# Tuning a helical minibinder against a glutamine amidotransferase domain

This site posed a problem of mixed chemistry: small hydrophobic side chains lay among charged residues and exposed loop backbone. Covering nonpolar surface is generally favorable, but any polar group that loses its water in the process needs a new partner. The target was a glutamine amidotransferase domain-containing protein from Lipomycetaceae.

Target sequence: MEMSASISLESRLSNATSPSCKRLRLAILETDPELVTVCGTFADLFKQLFTNSTTEAEERAEKVVLDIATFNVVKGSYPEPDDFDGILVTGSRATAFDNDPWILKLVEYIKRVHDSSSARLVGICFGHQVIARALGGVVEENSAGWEISVTKLRLDDGGQGAKLFPEAGAEGELRLQQLHRDHVAMPPPGMHVFATSERSPVQGLYEEGKVLTLQGHPEFNEAVARSSVEVQIVSGNLSEAEGKDALARVAIQNHGADVGKAVVRFLTGVV

Starting minibinder, 81 residues: MARLLIILRLAQQQNQMLRRQYENLQEQYAEHEKDGGGPDGRAVRRRLKKRLRRKAARIEAVEEAIARLAREIAEAAREEE

Predicted structure:
Amino acid sequence: MEMSASISLESRLSNATSPSCKRLRLAILETDPELVTVCGTFADLFKQLFTNSTTEAEERAEKVVLDIATFNVVKGSYPEPDDFDGILVTGSRATAFDNDPWILKLVEYIKRVHDSSSARLVGICFGHQVIARALGGVVEENSAGWEISVTKLRLDDGGQGAKLFPEAGAEGELRLQQLHRDHVAMPPPGMHVFATSERSPVQGLYEEGKVLTLQGHPEFNEAVARSSVEVQIVSGNLSEAEGKDALARVAIQNHGADVGKAVVRFLTGVV
Amino acid sequence: MARLLIILRLAQQQNQMLRRQYENLQEQYAEHEKDGGGPDGRAVRRRLKKRLRRKAARIEAVEEAIARLAREIAEAAREEE
């Protein structure tokens, strides 16, 4: 299979080329490229998230340009880690603890990046889980059931969570869209857990200079989240009561944008 | 009408993925069935068989939902006439 086409997110870019501009190369590893939401693929959603995040950095005179390339790892397309400052693993309908050949290859690739490269790893949902697996954590189906729609996360006391998300810290909580039944049950040894939810003990993993992951979906807007909940209702994955509750929460304002900014700061080395 | 069409498309995407996953599990089961292995092999086959049964039930549920959505769409189209 051919490599995924490279996409640069340069805007109207005279400022992006100044000597003070930080230009970063981000590889997005697509783990479910065939899933097309109401707003595009997961890669499309992350591109939009980071476009918004870098625009806000420019408003603060922090000039950041992300050059984004996508790689279909289900079909075996992978970046050379030394060509990128960051590598983001998307969500997927796949099961992160399965032993499908493409999943095992991804697990090995993640470990190689972590152990042998300066590229920073970011993981969302399935990506959070498969990064945890690669680094010695335990991933399994959550016996508490589905976690869906806008959900409150508790940040660690006085710790890394508040540093990662200063805007959300002012509210005392981080709220994100969720869509998962599997979860990280035990973090990798030595990995910092910066967030929890009522249903899952590991909602975020951090290692300085190396790893930033979240179980939730900062890239989901309300339309994507609502349609995802509706599909779970129609598919019989949620009881009537669970579906009604999830739909009632889907429009609650969340901190997806705050996570997008945190990822950009992480990629630049500021956090 | 537009809402129902969106949900139908997304349900069809879900079903396509479920059927692919089912095929992958069938292949894994067949490989472990040939191995025959001791207690560890039997435990793996039992887990795979349980997952196959759950996946088949989910496929059936989604396909029934797709059929229901198709009827609702047809009904909505008649009301617009």

The structures and every shift in binding were computed, and none was checked by experiment.

In the starting model, binder helix 1 ran across target helix residues E230 and V231 and the target loops around V36, R93 and D100. Helix 2 reached target D98, V234 and S235. Each variant was built on the incumbent, the best design at that point, and its substitutions were kept only if it outranked that design.

## Variant 1: R9→I and M17→D

R9→I and M17→D in helix 1 weakened predicted binding. Isoleucine could not replace the hydrogen bond from binder R9 to the backbone of target V36. Binder D17 still lay against target R93, as methionine had, and added a salt bridge, but it also approached the like-charged target D32. Repulsion or the missing backbone bond may have outweighed that gain.

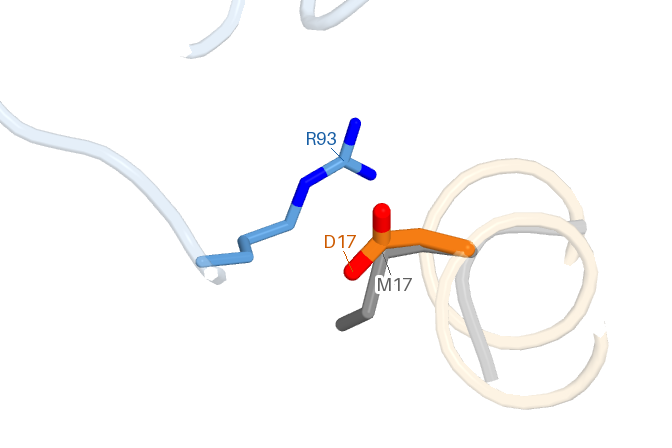
M17→D beside target R93, with the old side chain gray, the new one orange and the target blue. These views use one predicted model apiece and draw its polar contacts as dashes; the text follows the consensus of the predictions, so the two can differ.

## Variant 2: A11→M and N24→H

The A11→M, N24→H form was predicted to grip the target less tightly. Both helix 1 positions had been marginal contacts. Methionine now reached target V234 and S235, and histidine hydrogen-bonded to target D100. However, binder Q21 and Q28 lost their hydrogen bonds and binder V62 left target S235, suggesting that the added bulk disturbed the surrounding fit.

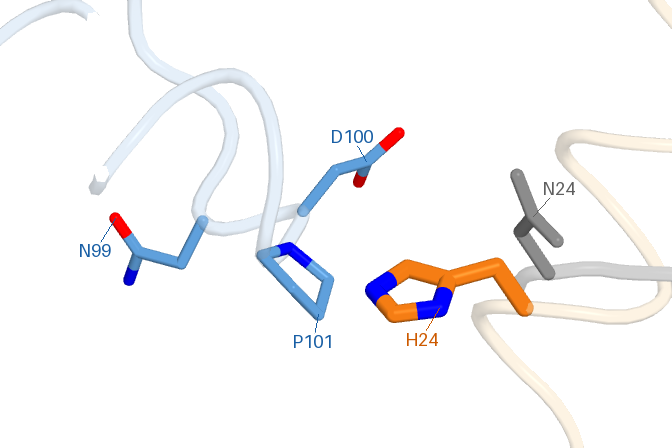
N24→H with target N99, D100 and P101.

## Variant 3: I6→L and R51→K

Carrying I6→L and R51→K, the design was expected to bind far more weakly than the incumbent. Leucine in helix 1 made fuller contact with target V38, but lysine in helix 2 lost the salt bridge to target D98. Positive charge alone did not preserve that pairing, perhaps because it needed arginine's reach and forked guanidinium group.

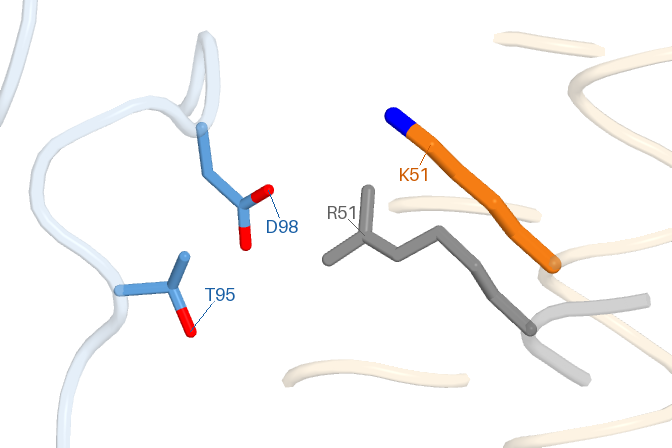
R51→K with target T95 and D98.

## Variant 4: L10→N and A11→Q

The bottom line on L10→N and A11→Q was poorer predicted binding. Binder L10 had rested against target V231. Its replacement instead made a backbone hydrogen bond with target R93, while binder Q11 only grazed the surface. The pose shifted, and binder R9 and Q13 both released the backbone of target V36. A polar amide was plausibly a poor match for leucine's nonpolar site.

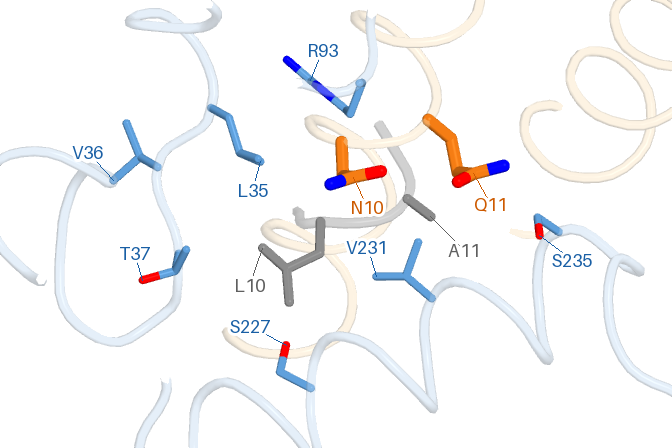
L10→N and A11→Q among target residues including V36, R93, V231 and S235.

## Variant 5: I7→V and R68→M

Compared with the incumbent, the binder carrying I7→V and R68→M showed a loss of computed affinity. Valine in helix 1 kept isoleucine's contact with target E230 and added target V234. In helix 2, methionine gave up arginine's faint touch on that same valine. These small changes did not explain the loss.

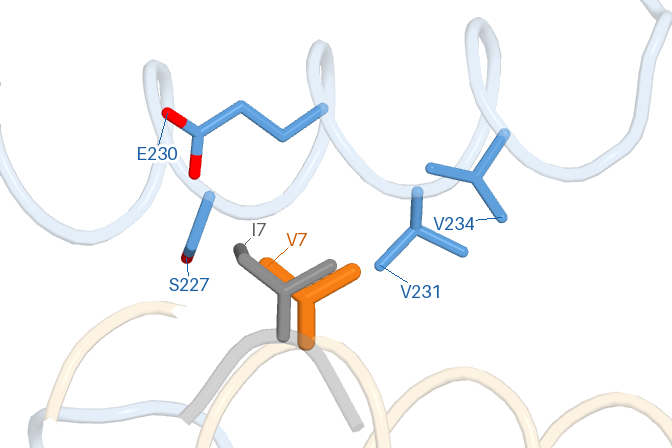
I7→V with target S227, E230, V231 and V234.

## Variant 6: R3→K and N24→R

R3→K and N24→R left predicted binding about where it was. Lysine preserved the salt bridge to target E230, and binder R24 turned a glancing contact with target D100 into another. The pair brought no net benefit, possibly because exposed ion pairs repay little beyond the cost of shedding water. The starting design remained the incumbent.

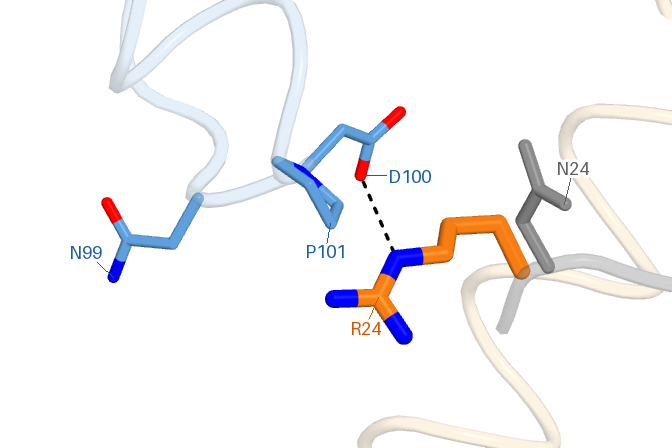
N24→R with target N99, D100 and P101.

## Variant 7: L10→V and M17→A

The L10→V, M17→A form was modelled as gripping far less tightly. It could not be placed reliably on the target, so its contacts were unknown. Both substitutions shortened helix 1 side chains that had covered target V231 and R93, respectively, and may have left too little surface to seat the helix.

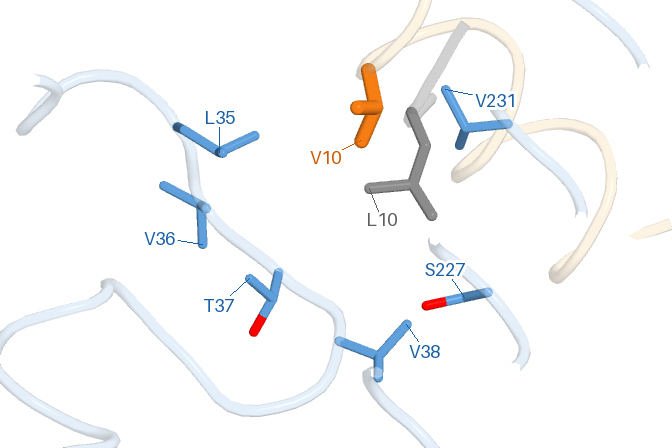
L10→V with target residues including L35, V38, S227 and V231.

## Variant 8: R3→S and I6→L

With R3→S and I6→L, the design was predicted to be a weaker binder than the incumbent. Serine lost the salt bridge to target E230, while leucine again settled against target V38. Farther along helix 1, binder Q13, R20 and Q28 lost polar links to target V36, E34 and D100, respectively. That wider disruption may have mattered more than the bridge itself.

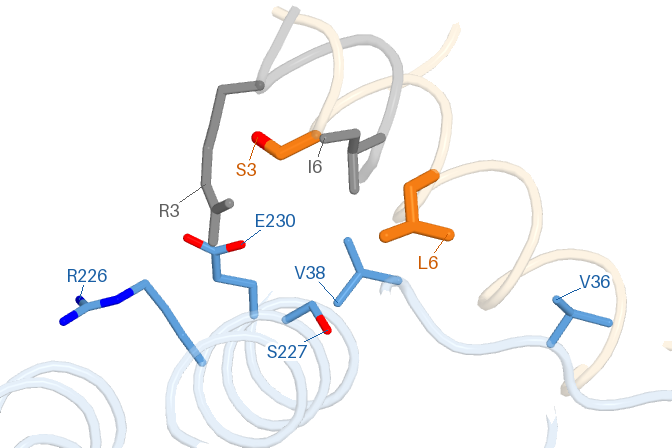
I6→L and R3→S with target residues including V38, R226 and E230.

## Variant 9: Q21→N and N24→D

For Q21→N and N24→D, the computed result was poorer binding. Asparagine, one methylene shorter than glutamine, no longer reached the backbone of target R93. Binder D24 lost the light contact with target D100, an unsuitable partner for another acid. Binder Q13 and R20 also lost polar contacts, so the cost may have been spread along helix 1.

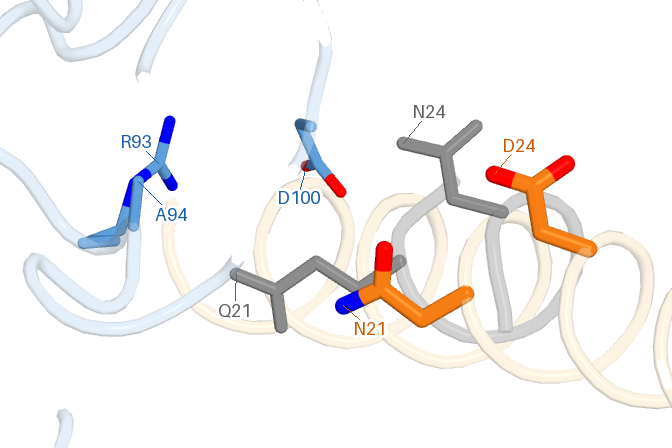
Q21→N and N24→D with target R93, A94 and D100.

## Variant 10: L10→R and M17→N

Relative to the incumbent, the binder carrying L10→R and M17→N showed a large loss of predicted affinity. No trustworthy bound arrangement emerged. A charge replaced the leucine that had met target V231, and a short amide replaced the methionine on target R93. Losing both nonpolar contacts was a likely cause, though their shares could not be separated.

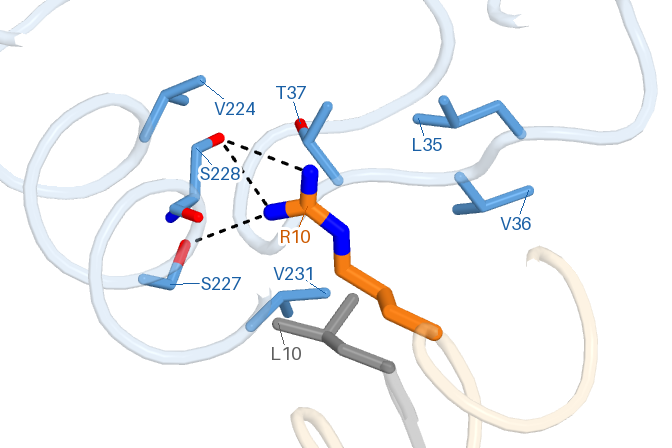
L10→R with target residues including L35, V224, S227 and V231.

## Variant 11: R3→N and R51→L

R3→N and R51→L greatly weakened modelled binding. Each helix lost a salt bridge, the first to target E230 and the second to target D98. Asparagine merely brushed target V38, and leucine found no lasting partner. Alongside variant 3, this pointed to binder R51 as important, although it was never changed alone.

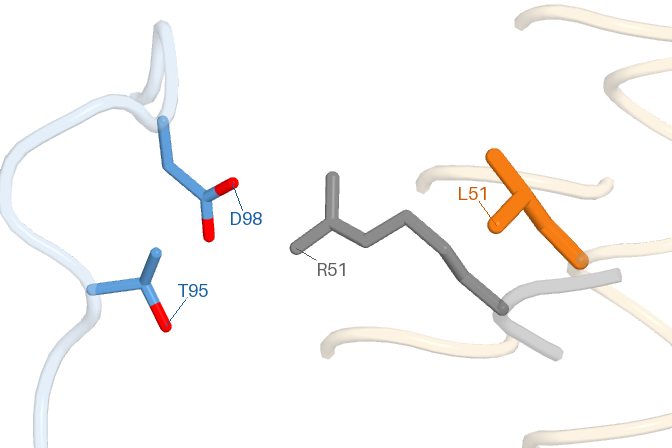
R51→L with target T95 and D98.

## Variant 12: R9→W and R20→V

The R9→W, R20→V form was expected to hold the target less tightly. Tryptophan only skimmed target V36, whose backbone had accepted a hydrogen bond from arginine, and valine removed the salt bridge to target E34. This loop seemed to favor long polar side chains over hydrophobic ones. The starting design was still the incumbent.

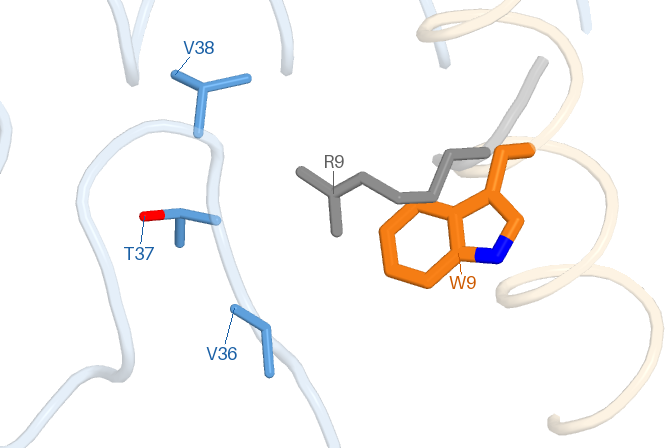
R9→W with target V36, T37 and V38.

## Variant 13: I7→M and M17→F

Carrying I7→M and M17→F, the design was predicted to be a stronger binder than the incumbent. Both positions kept their partners, methionine lying against target E230 and phenylalanine against target R93. Binder Q13 gained contact with target L35 and binder Q14 with target V231, although binder Q21 lost its hydrogen bond to the target backbone.

An aromatic ring can stack on arginine, and flexible methionine can adapt to a helix surface, so either might have improved the seating. Both were carried forward in the new incumbent.

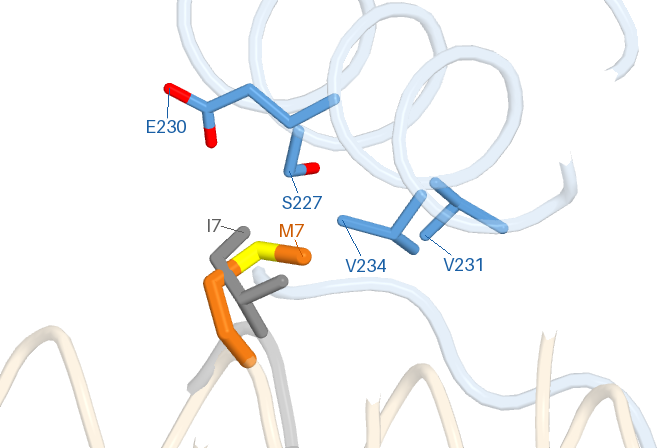
I7→M with target S227, E230, V231 and V234.

## Variant 14: R3→H and R58→E

The upshot of R3→H and R58→E was improved predicted binding. Histidine gave up the salt bridge to target E230, while glutamate in helix 2 lay against target N237 and hydrogen-bonded to it, just as arginine had. The contacts did not explain the gain, though an acid might be better suited to the vicinity of target R181. Both substitutions joined the incumbent.

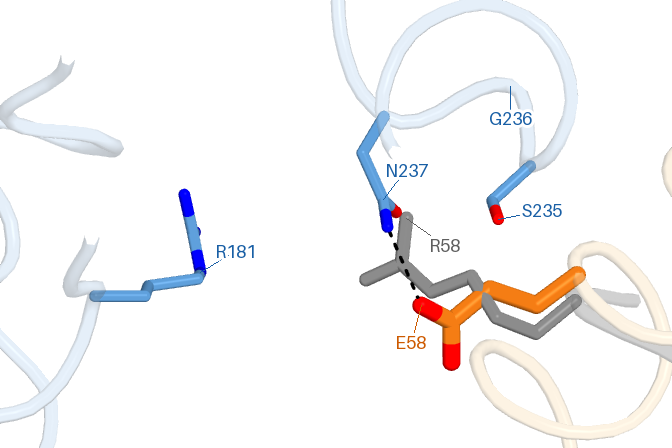
R58→E with target R181, S235, G236 and N237.

## Variant 15: L10→F and A61→Y

Against the incumbent, the binder carrying L10→F and A61→Y showed a steep drop in computed affinity. Phenylalanine reached beyond target V231 to target T37, V38 and S227, and tyrosine in helix 2 spread from target S235 to both its neighbors. Yet binder R9 lost its bond to the backbone of target T37, and binder Q13 and E58 lost close contacts. The rings may have wedged the surfaces apart, and neither was kept.

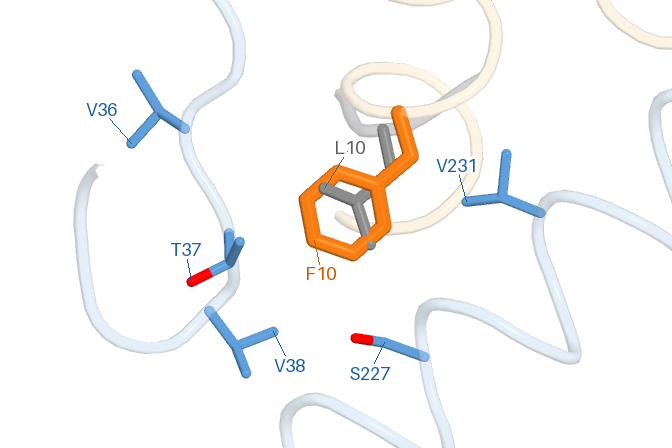
L10→F with target V36, T37, V38, S227 and V231.

## The resulting design

The best design overall was variant 14, carrying R3→H, I7→M, M17→F and R58→E. It was predicted to bind far better than the starting design, with a confidently modelled interface.

Final sequence: MAHLLIMLRLAQQQNQFLRRQYENLQEQYAEHEKDGGGPDGRAVRRRLKKRLRRKAAEIEAVEEAIARLAREIAEAAREEE

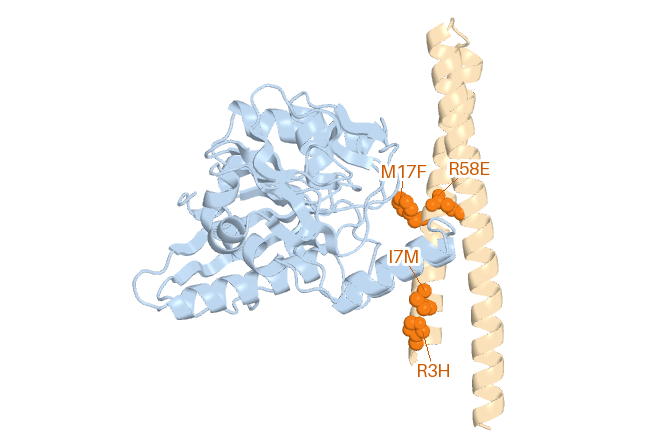
The final complex, with the target pale blue, the binder pale orange and the side chains that differ from the start as orange spheres.

## What this target wants from a binder

The predictions favored a nonpolar stripe on binder helix 1, with M7, L10 and F17 against target E230, V231 and R93, respectively. Leucine appeared the best fit at position 10, since variants with smaller, polar, charged or aromatic replacements all fared worse.

Around that stripe, they favored long polar side chains: binder R9 and Q13 on the backbone around target V36, binder Q14 at target R93, and binder R20 and R51 paired with target E34 and D98. On helix 2, binder E58 met target N237, while the compact binder A61, V62 and A65 covered target V234 and S235. The salt bridge from binder position 3 was dispensable in the final background.

The predictions argued against replacing the arginines at binder positions 9, 20 and 51, putting small or polar residues at 17, and adding rings at 10 and 61 together. Because substitutions always came in pairs, each single-position preference remained an inference.